The binder covers a surface of strands and loops on pyrrolidone-carboxylate peptidase from Staphylococcus carnosus, where hydrophobic side chains lie among polar and charged ones. All structures and binding outcomes here are computed by a model, not measured.

Target sequence: MKILITAFDPFGGEKKNPALEAIKLLPEQIKNHQITKLEIPTVFHKSSDKIADKLKAEHFDAVIAIGQAGGRYNLTPERVGINIDDARIPDNENNQPIDIPIQQDGAPAYFSNLPVKKMTQAIKDAGIPAALSNTAGTFVCNHILYQLGYLQATRYPDIKFGFIHVPFIPEQVVDKPDKPSMALSSIVTGLEAAIGAISEDNQDIKEALGEIQ

Starting minibinder, 91 residues: SEELVERLEGLPSAGLIDVMALAMYQILVLGVNTPELQDASRAALEAYDRAAAAGKMGDDADGGKSSDEEDDDREIIKYIARYHREWLASQ

Here is the predicted structure of the unmutated complex.
Amino acid sequence: MKILITAFDPFGGEKKNPALEAIKLLPEQIKNHQITKLEIPTVFHKSSDKIADKLKAEHFDAVIAIGQAGGRYNLTPERVGINIDDARIPDNENNQPIDIPIQQDGAPAYFSNLPVKKMTQAIKDAGIPAALSNTAGTFVCNHILYQLGYLQATRYPDIKFGFIHVPFIPEQVVDKPDKPSMALSSIVTGLEAAIGAISEDNQDIKEALGEIQ
Amino acid sequence: SEELVERLEGLPSAGLIDVMALAMYQILVLGVNTPELQDASRAALEAYDRAAAAGKMGDDADGGKSSDEEDDDREIIKYIARYHREWLASQ
């Protein structure tokens, strides 16, 4: 498959974004997949506009956005993007939408059509901590996952789309003793495993609905 | 049922989000509308309402999340609960 992998630029006072650093290290081919990489701005709507422009210029079978989730221990494929922007901090152009729908005519939520359970298991099988998430947030990461679902529903019905959150890398938390991190090499290994689990006939594994602890 | 509400009320915020999001999947993707799904949605919404009234939304979770993610969970579950309330009202 031809897969577009995106990552956000640094934001929130950080010098690096671990998602961007990780995709720079991804090989150009993973199994039978050809990887095209794209940096996107940490800016509501402009992020999705840049992806839409890329999809207009080139054919892709899948788009996977990668973003930072400070405070997580695991790589987390995201199941769902919700139709809300509710930003606790401004983006890189000082936009801070509060309780604003992403697309007035869009669904309440869009679910990734990637095999997210299989991808999560593949990360674990590679020895990297992973969990499936329903909590992409209400900031730019949720925004882009929702916008990809909207693009799929309205313009590109055959495309597969999803999002994977990655933790901080250790250099981001040397002065933050209560924040978890994951080595960049482990993030790259896990992302390769997740991407390698995707196939054209990929049906997700059938398991019980979310875990109830 | 009251037993289901109490079990759901015992979940951390992330766990309740999981239940409500998977119900959304059944509604929006699979097109399911059974009495059992409506009952599950209603019980999850009641559990959310009780926790919100008690000031417990956004509390600690066993999932290893930091306090920053707990604030995001609060906004996520508020939106998802709003969806379920509106969906149930339309049934």

The binder meets the target through helices 2 and 4. Each mutant is compared with the baseline, the best design so far. Residues are the binder's unless marked as the target's.

Mutant 1 changes Asp18 to Tyr and Gln26 to Ile in helix 2, and Asp68 to Glu in helix 4. Asp18 hydrogen-bonds to target Asn134, Gln26 rests against target Leu209, and Asp68 grazes target Arg88. Computed binding goes down sharply. No reliable pose emerges, though losing a hydrogen bond for a bulky ring may contribute.

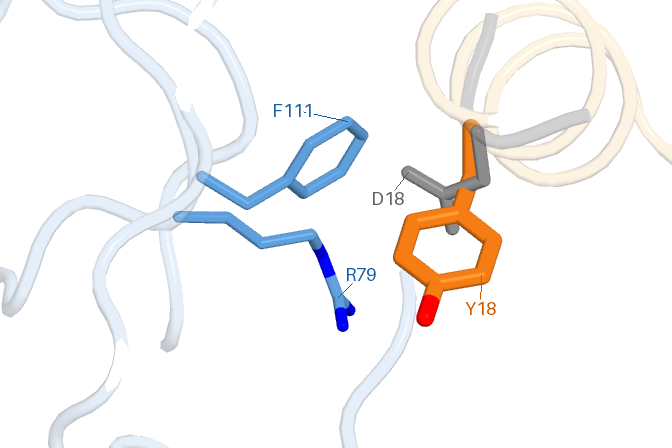
Asp18 to Tyr, overlaid near target Arg79 and Phe111, with the old side chain gray, the new orange and target residues blue. Throughout, dashed lines are the polar contacts of just the one model drawn; the text counts only contacts that most of the models share.

Mutant 2 changes Met24 to Arg, Ser66 to Asp and His84 to Phe. Only Met24, in helix 2, has a steady partner, target Phe111. The set is predicted to be strongly deleterious. The model cannot place the binder with confidence, perhaps because a charge suits this hydrophobic contact poorly.

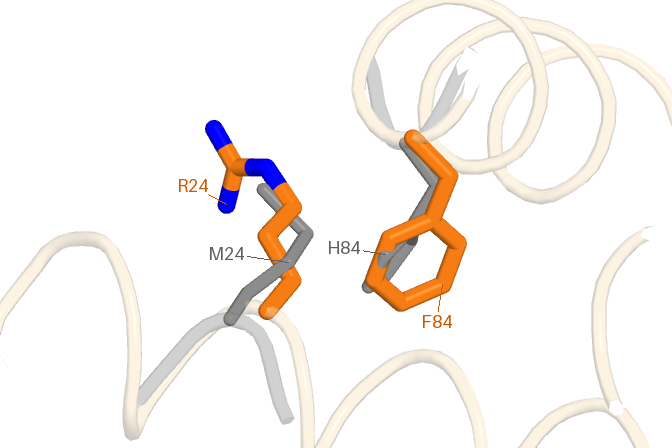
Met24 to Arg and His84 to Phe, with the old binder overlaid on the new pose.

Mutant 3 changes Leu28 to Ile, Asp72 to Glu and Tyr79 to Phe. Leu28 brushes target Pro108 and Ala109, and Asp72 target Arg88. Tyr79, in helix 4, lies across target Ile82, Asn83 and Ile84 and hydrogen-bonds to the target's Pro108 backbone. The result is computed to be highly unfavorable. Glu72 gains a salt bridge to target Arg88 and Ile28 stays peripheral. Phe79 keeps the packing but lacks the hydrogen bond, suggesting that the hydroxyl matters.

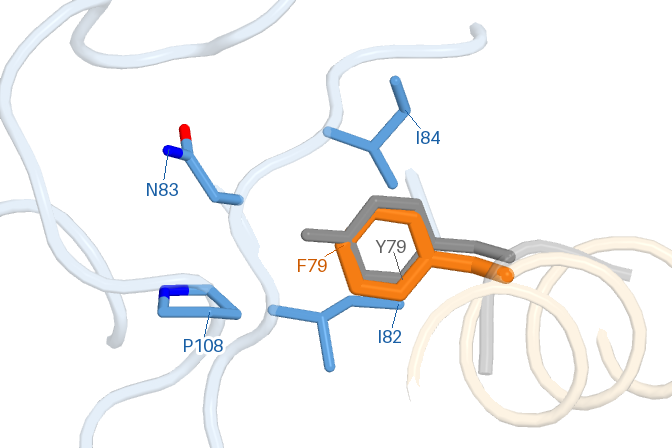
Tyr79 to Phe, with target Ile82, Asn83, Ile84 and Pro108.

Mutant 4 changes Glu69 to Asn, Glu75 to His and Tyr79 to Asn, all in helix 4. Glu69 pairs with target Arg72, Glu75 sits near the like-charged target Asp86, and Tyr79 covers the target's Ile82 patch. Computed binding falls steeply. The pose is uncertain, but Asn is probably too small to replace the ring.

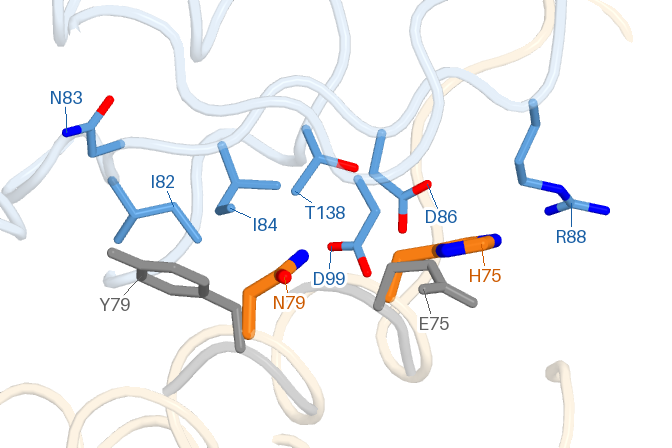
Tyr79 to Asn and Glu75 to His, with target Ile82, Ile84, Asp86 and Arg88.

Mutant 5 changes Leu45 to Val, Asp68 to Pro and Ile76 to Val. Leu45, in helix 3, has no lasting target contact, Asp68 grazes target Arg88, and Ile76, in helix 4, meets target Thr135 and Gly137. By the model, this mutant is more likely to bind, and it becomes the baseline. Val76 contacts target Ile82 and Gly137, and Glu75 reaches target Thr138. The smaller side chain may seat the helix better, or proline may steady its start.

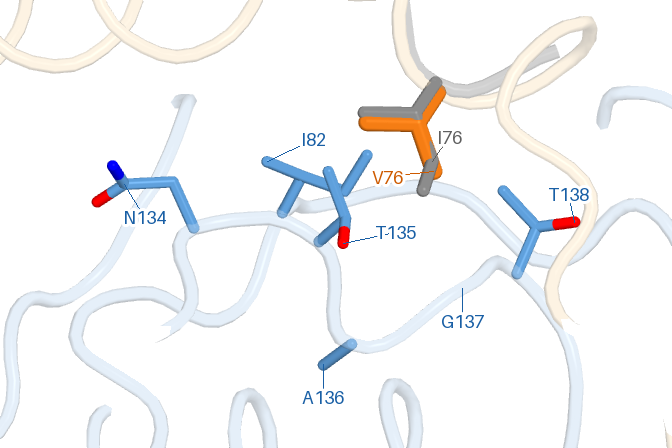
Ile76 to Val, with target Ile82, Thr135, Gly137 and Thr138.

Mutant 6 changes Asp71 to Gln, Asp73 to Asn and Tyr83 to Phe in helix 4. Asp71 has no steady partner here, Asp73 skims target Thr135, and Tyr83 leans on target Pro108. The set is predicted to be neutral and is not kept. The pose shifts, and Met24 trades target Phe111 for Ala109, possibly offsetting any benefit.

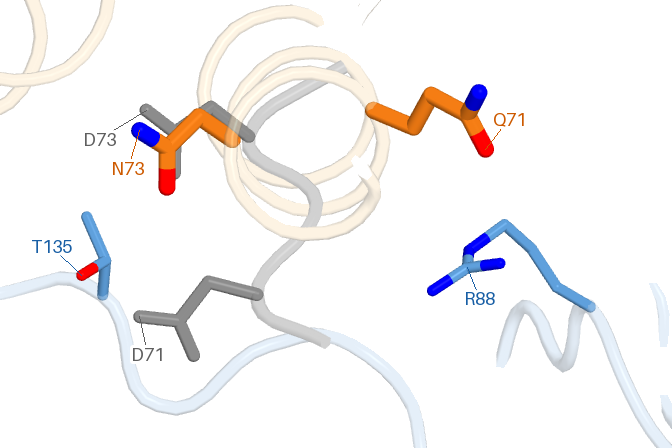
Asp71 to Gln and Asp73 to Asn, overlaid near target Arg88 and Thr135.

Mutant 7 changes Glu69 to Met, Glu70 to Leu and Glu75 to Gln. Glu69 brushes the loop around target Gly70, Glu70 lacks a partner, and Glu75 contacts target Asp86 and Thr138. Computed binding hardly moves, so the baseline stays. In a shifted pose, Met69 meets target Phe11 and Gln68, and Leu70 target Ala136. Why this packing yields nothing is unclear.

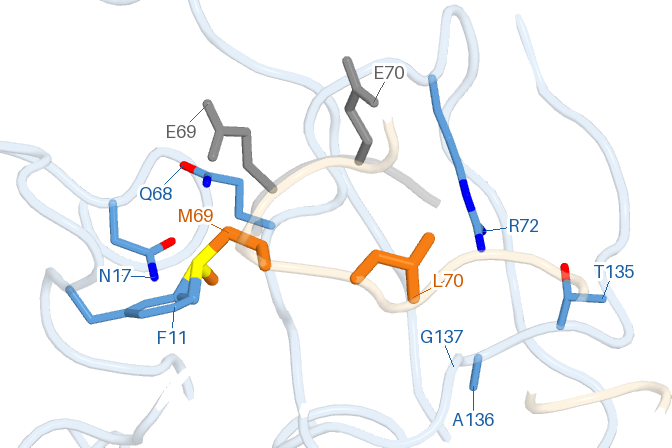
Glu69 to Met and Glu70 to Leu, with target Phe11, Gln68, Arg72 and Ala136.

Mutant 8 changes Asp49 to Glu and Gly64 to Glu, both outside the interface, and Glu75 to Arg, beside target Asp86 and Thr138. The model finds it about as likely to bind, and the baseline stands. Arg75 forms a salt bridge with target Asp86 but also touches target Arg88, whose positive charge may cancel the gain.

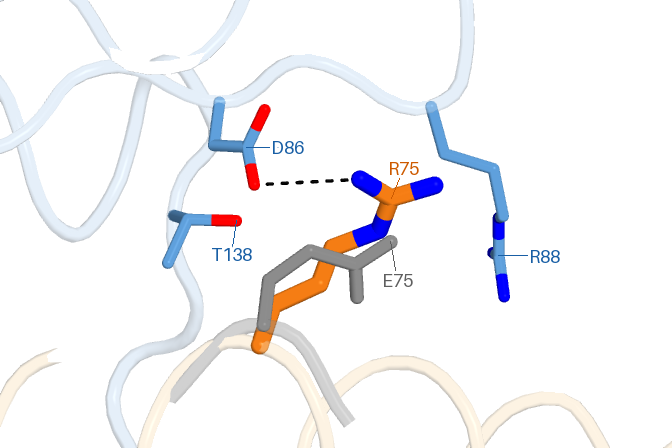
Glu75 to Arg, with target Asp86, Arg88 and Thr138.

Mutant 9 changes Ser67 to Asp, Tyr79 to Asn and Tyr83 to Gln. Ser67 is an unengaged loop residue, whereas both tyrosines contact target Pro108. The combination is computed to be very unfavorable. No dependable pose results, again consistent with a need for the ring at position 79.

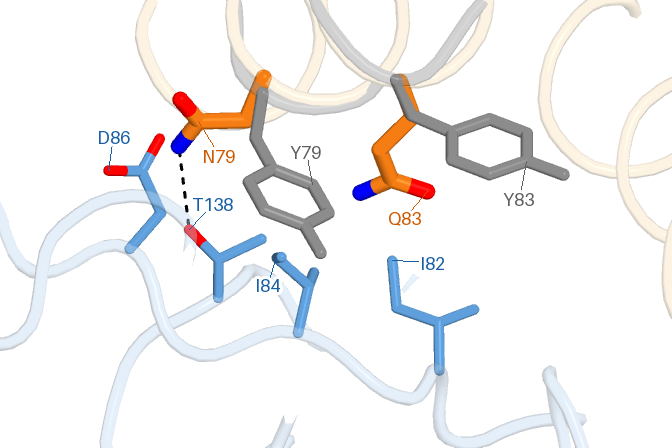
Tyr79 to Asn and Tyr83 to Gln, overlaid near target Ile82, Ile84, Asp86 and Thr138.

Mutant 10 changes Ile17 to Tyr and Tyr25 to Trp in helix 2, and the unengaged Ser66 to Trp. Ile17 rests on target Asn134 and Thr135, and Tyr25 on target Phe111. Computed binding drops greatly. Trp25 adds target Ile205 and Leu209, but Tyr17 loses target Asn134 and Glu75 loses target Thr138. The larger rings may disturb the fit.

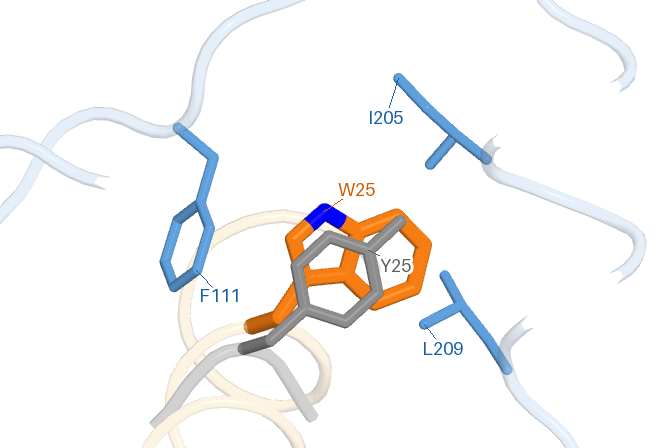
Tyr25 to Trp, with target Phe111, Ile205 and Leu209.

Mutant 11 changes Ser13 to Thr, Ser66 to Asp and Asp71 to Gln, at positions without steady target contacts. The predicted effect is neutral, and none is retained. Gln71 hydrogen-bonds to target Arg88 while Glu75 leaves target Thr138, perhaps an even exchange.

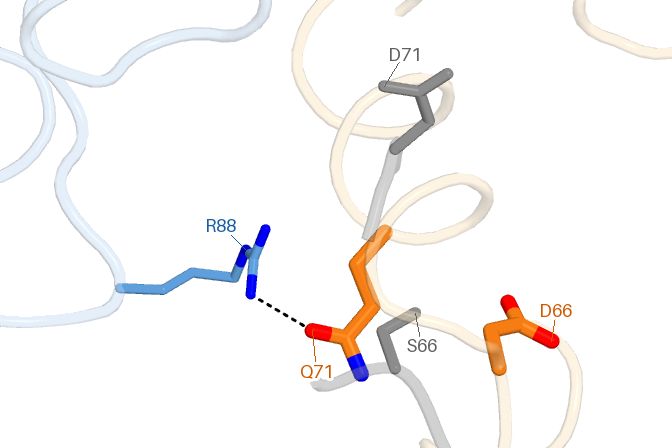
Asp71 to Gln and Ser66 to Asp, overlaid near target Arg88.

Mutant 12 changes Leu22 to Glu in helix 2, and Glu75 to Arg and Lys78 to Arg in helix 4. Only Glu75 has steady partners, target Asp86 and Thr138. Computed binding goes up slightly, making this the baseline. The pose shifts, Glu22 pairs with target Arg79, and both new arginines pair with target Asp86. Since Arg75 brings no net gain in mutant 8, the additional salt bridges may be responsible.

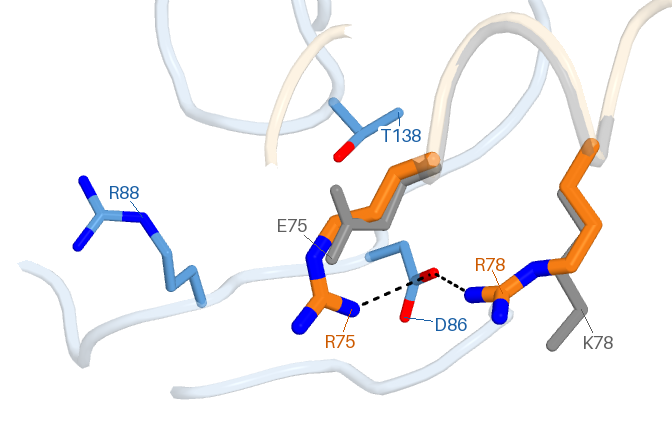
Glu75 to Arg and Lys78 to Arg, with target Asp86, Arg88 and Thr138.

Mutant 13 changes Asp71 to Gln, Asp73 to Asn and Tyr83 to Phe, as in mutant 6. Asp71 now lies against target Arg88, Asp73 skims target Thr135, and Tyr83 contacts target Pro108. The set is predicted to be beneficial and is carried forward. The contacts are unchanged and do not explain the gain, which seems to depend on the background set by mutant 12.

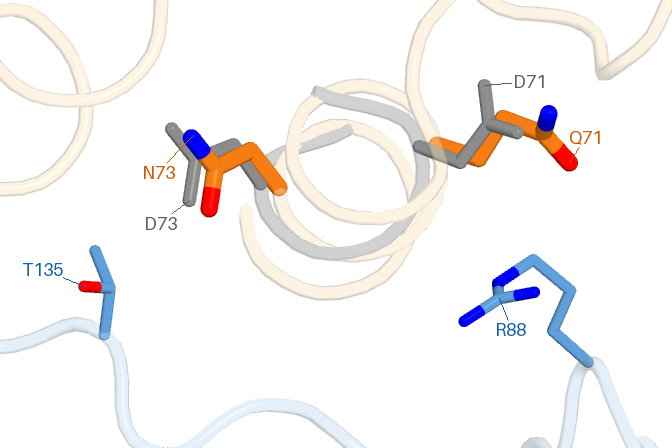
Asp71 to Gln and Asp73 to Asn, with target Arg88 and Thr135.

Mutant 14 changes Leu28 to Gln, Pro68 to Glu and Ile80 to Leu. Leu28 sits against target Pro108 and Ala109, Pro68 meets target Arg88, and Ile80 grazes target Ile82. Computed binding stays level, and the baseline holds. Gln28 hydrogen-bonds to the target's Ala109 backbone and Glu68 pairs with target Arg88, bonds that may only repay the cost of shedding water.

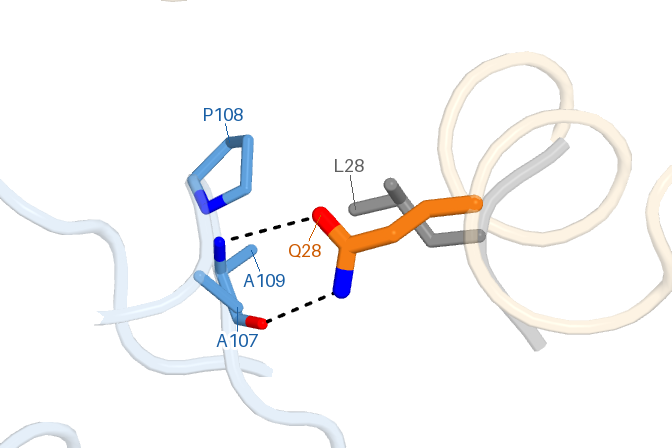
Leu28 to Gln, with target Ala107, Pro108 and Ala109.

The best design is mutant 13, which includes the changes of mutants 5 and 12. Its interface is confidently modelled, and its predicted binding is far better than the starting design's.

Final sequence: SEELVERLEGLPSAGLIDVMAEAMYQILVLGVNTPELQDASRAAVEAYDRAAAAGKMGDDADGGKSSPEEQDNRRVIRYIARFHREWLASQ

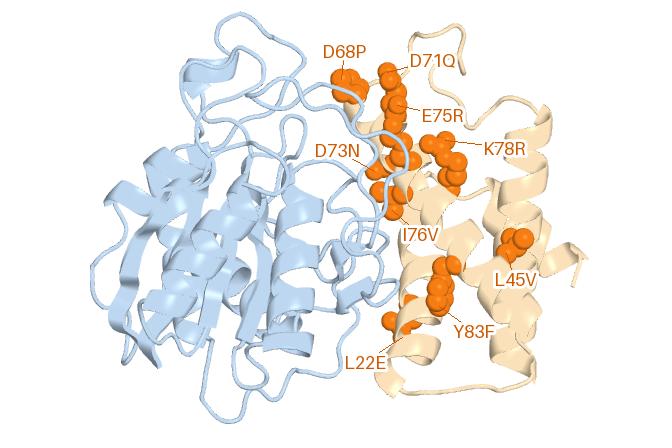
The final complex, with the target pale blue, the binder pale orange and side chains that differ from the start as orange spheres.

On this target, the predictions favor Tyr79, with its ring on target Ile82 to Ile84 and its hydroxyl available to the target's Pro108 backbone, flanked by a compact Val76 and an aromatic residue at 83. In helix 2 they favor hydrophobic Met24, Tyr25 and Val29 around target Phe111, with Ile17 and a hydrogen-bonding Asp18 at target Asn134. Complementary charges complete the modelled interface: Glu22 faces target Arg79, Asp72 target Arg88, Arg75 and Arg78 target Asp86, and Arg82 target Asp99. Because every change comes in a group, each single assignment is an inference. With that caution, the predictions disfavor removing the ring or hydroxyl at 79, placing a charge at 24, and crowding helix 2 with larger aromatic side chains.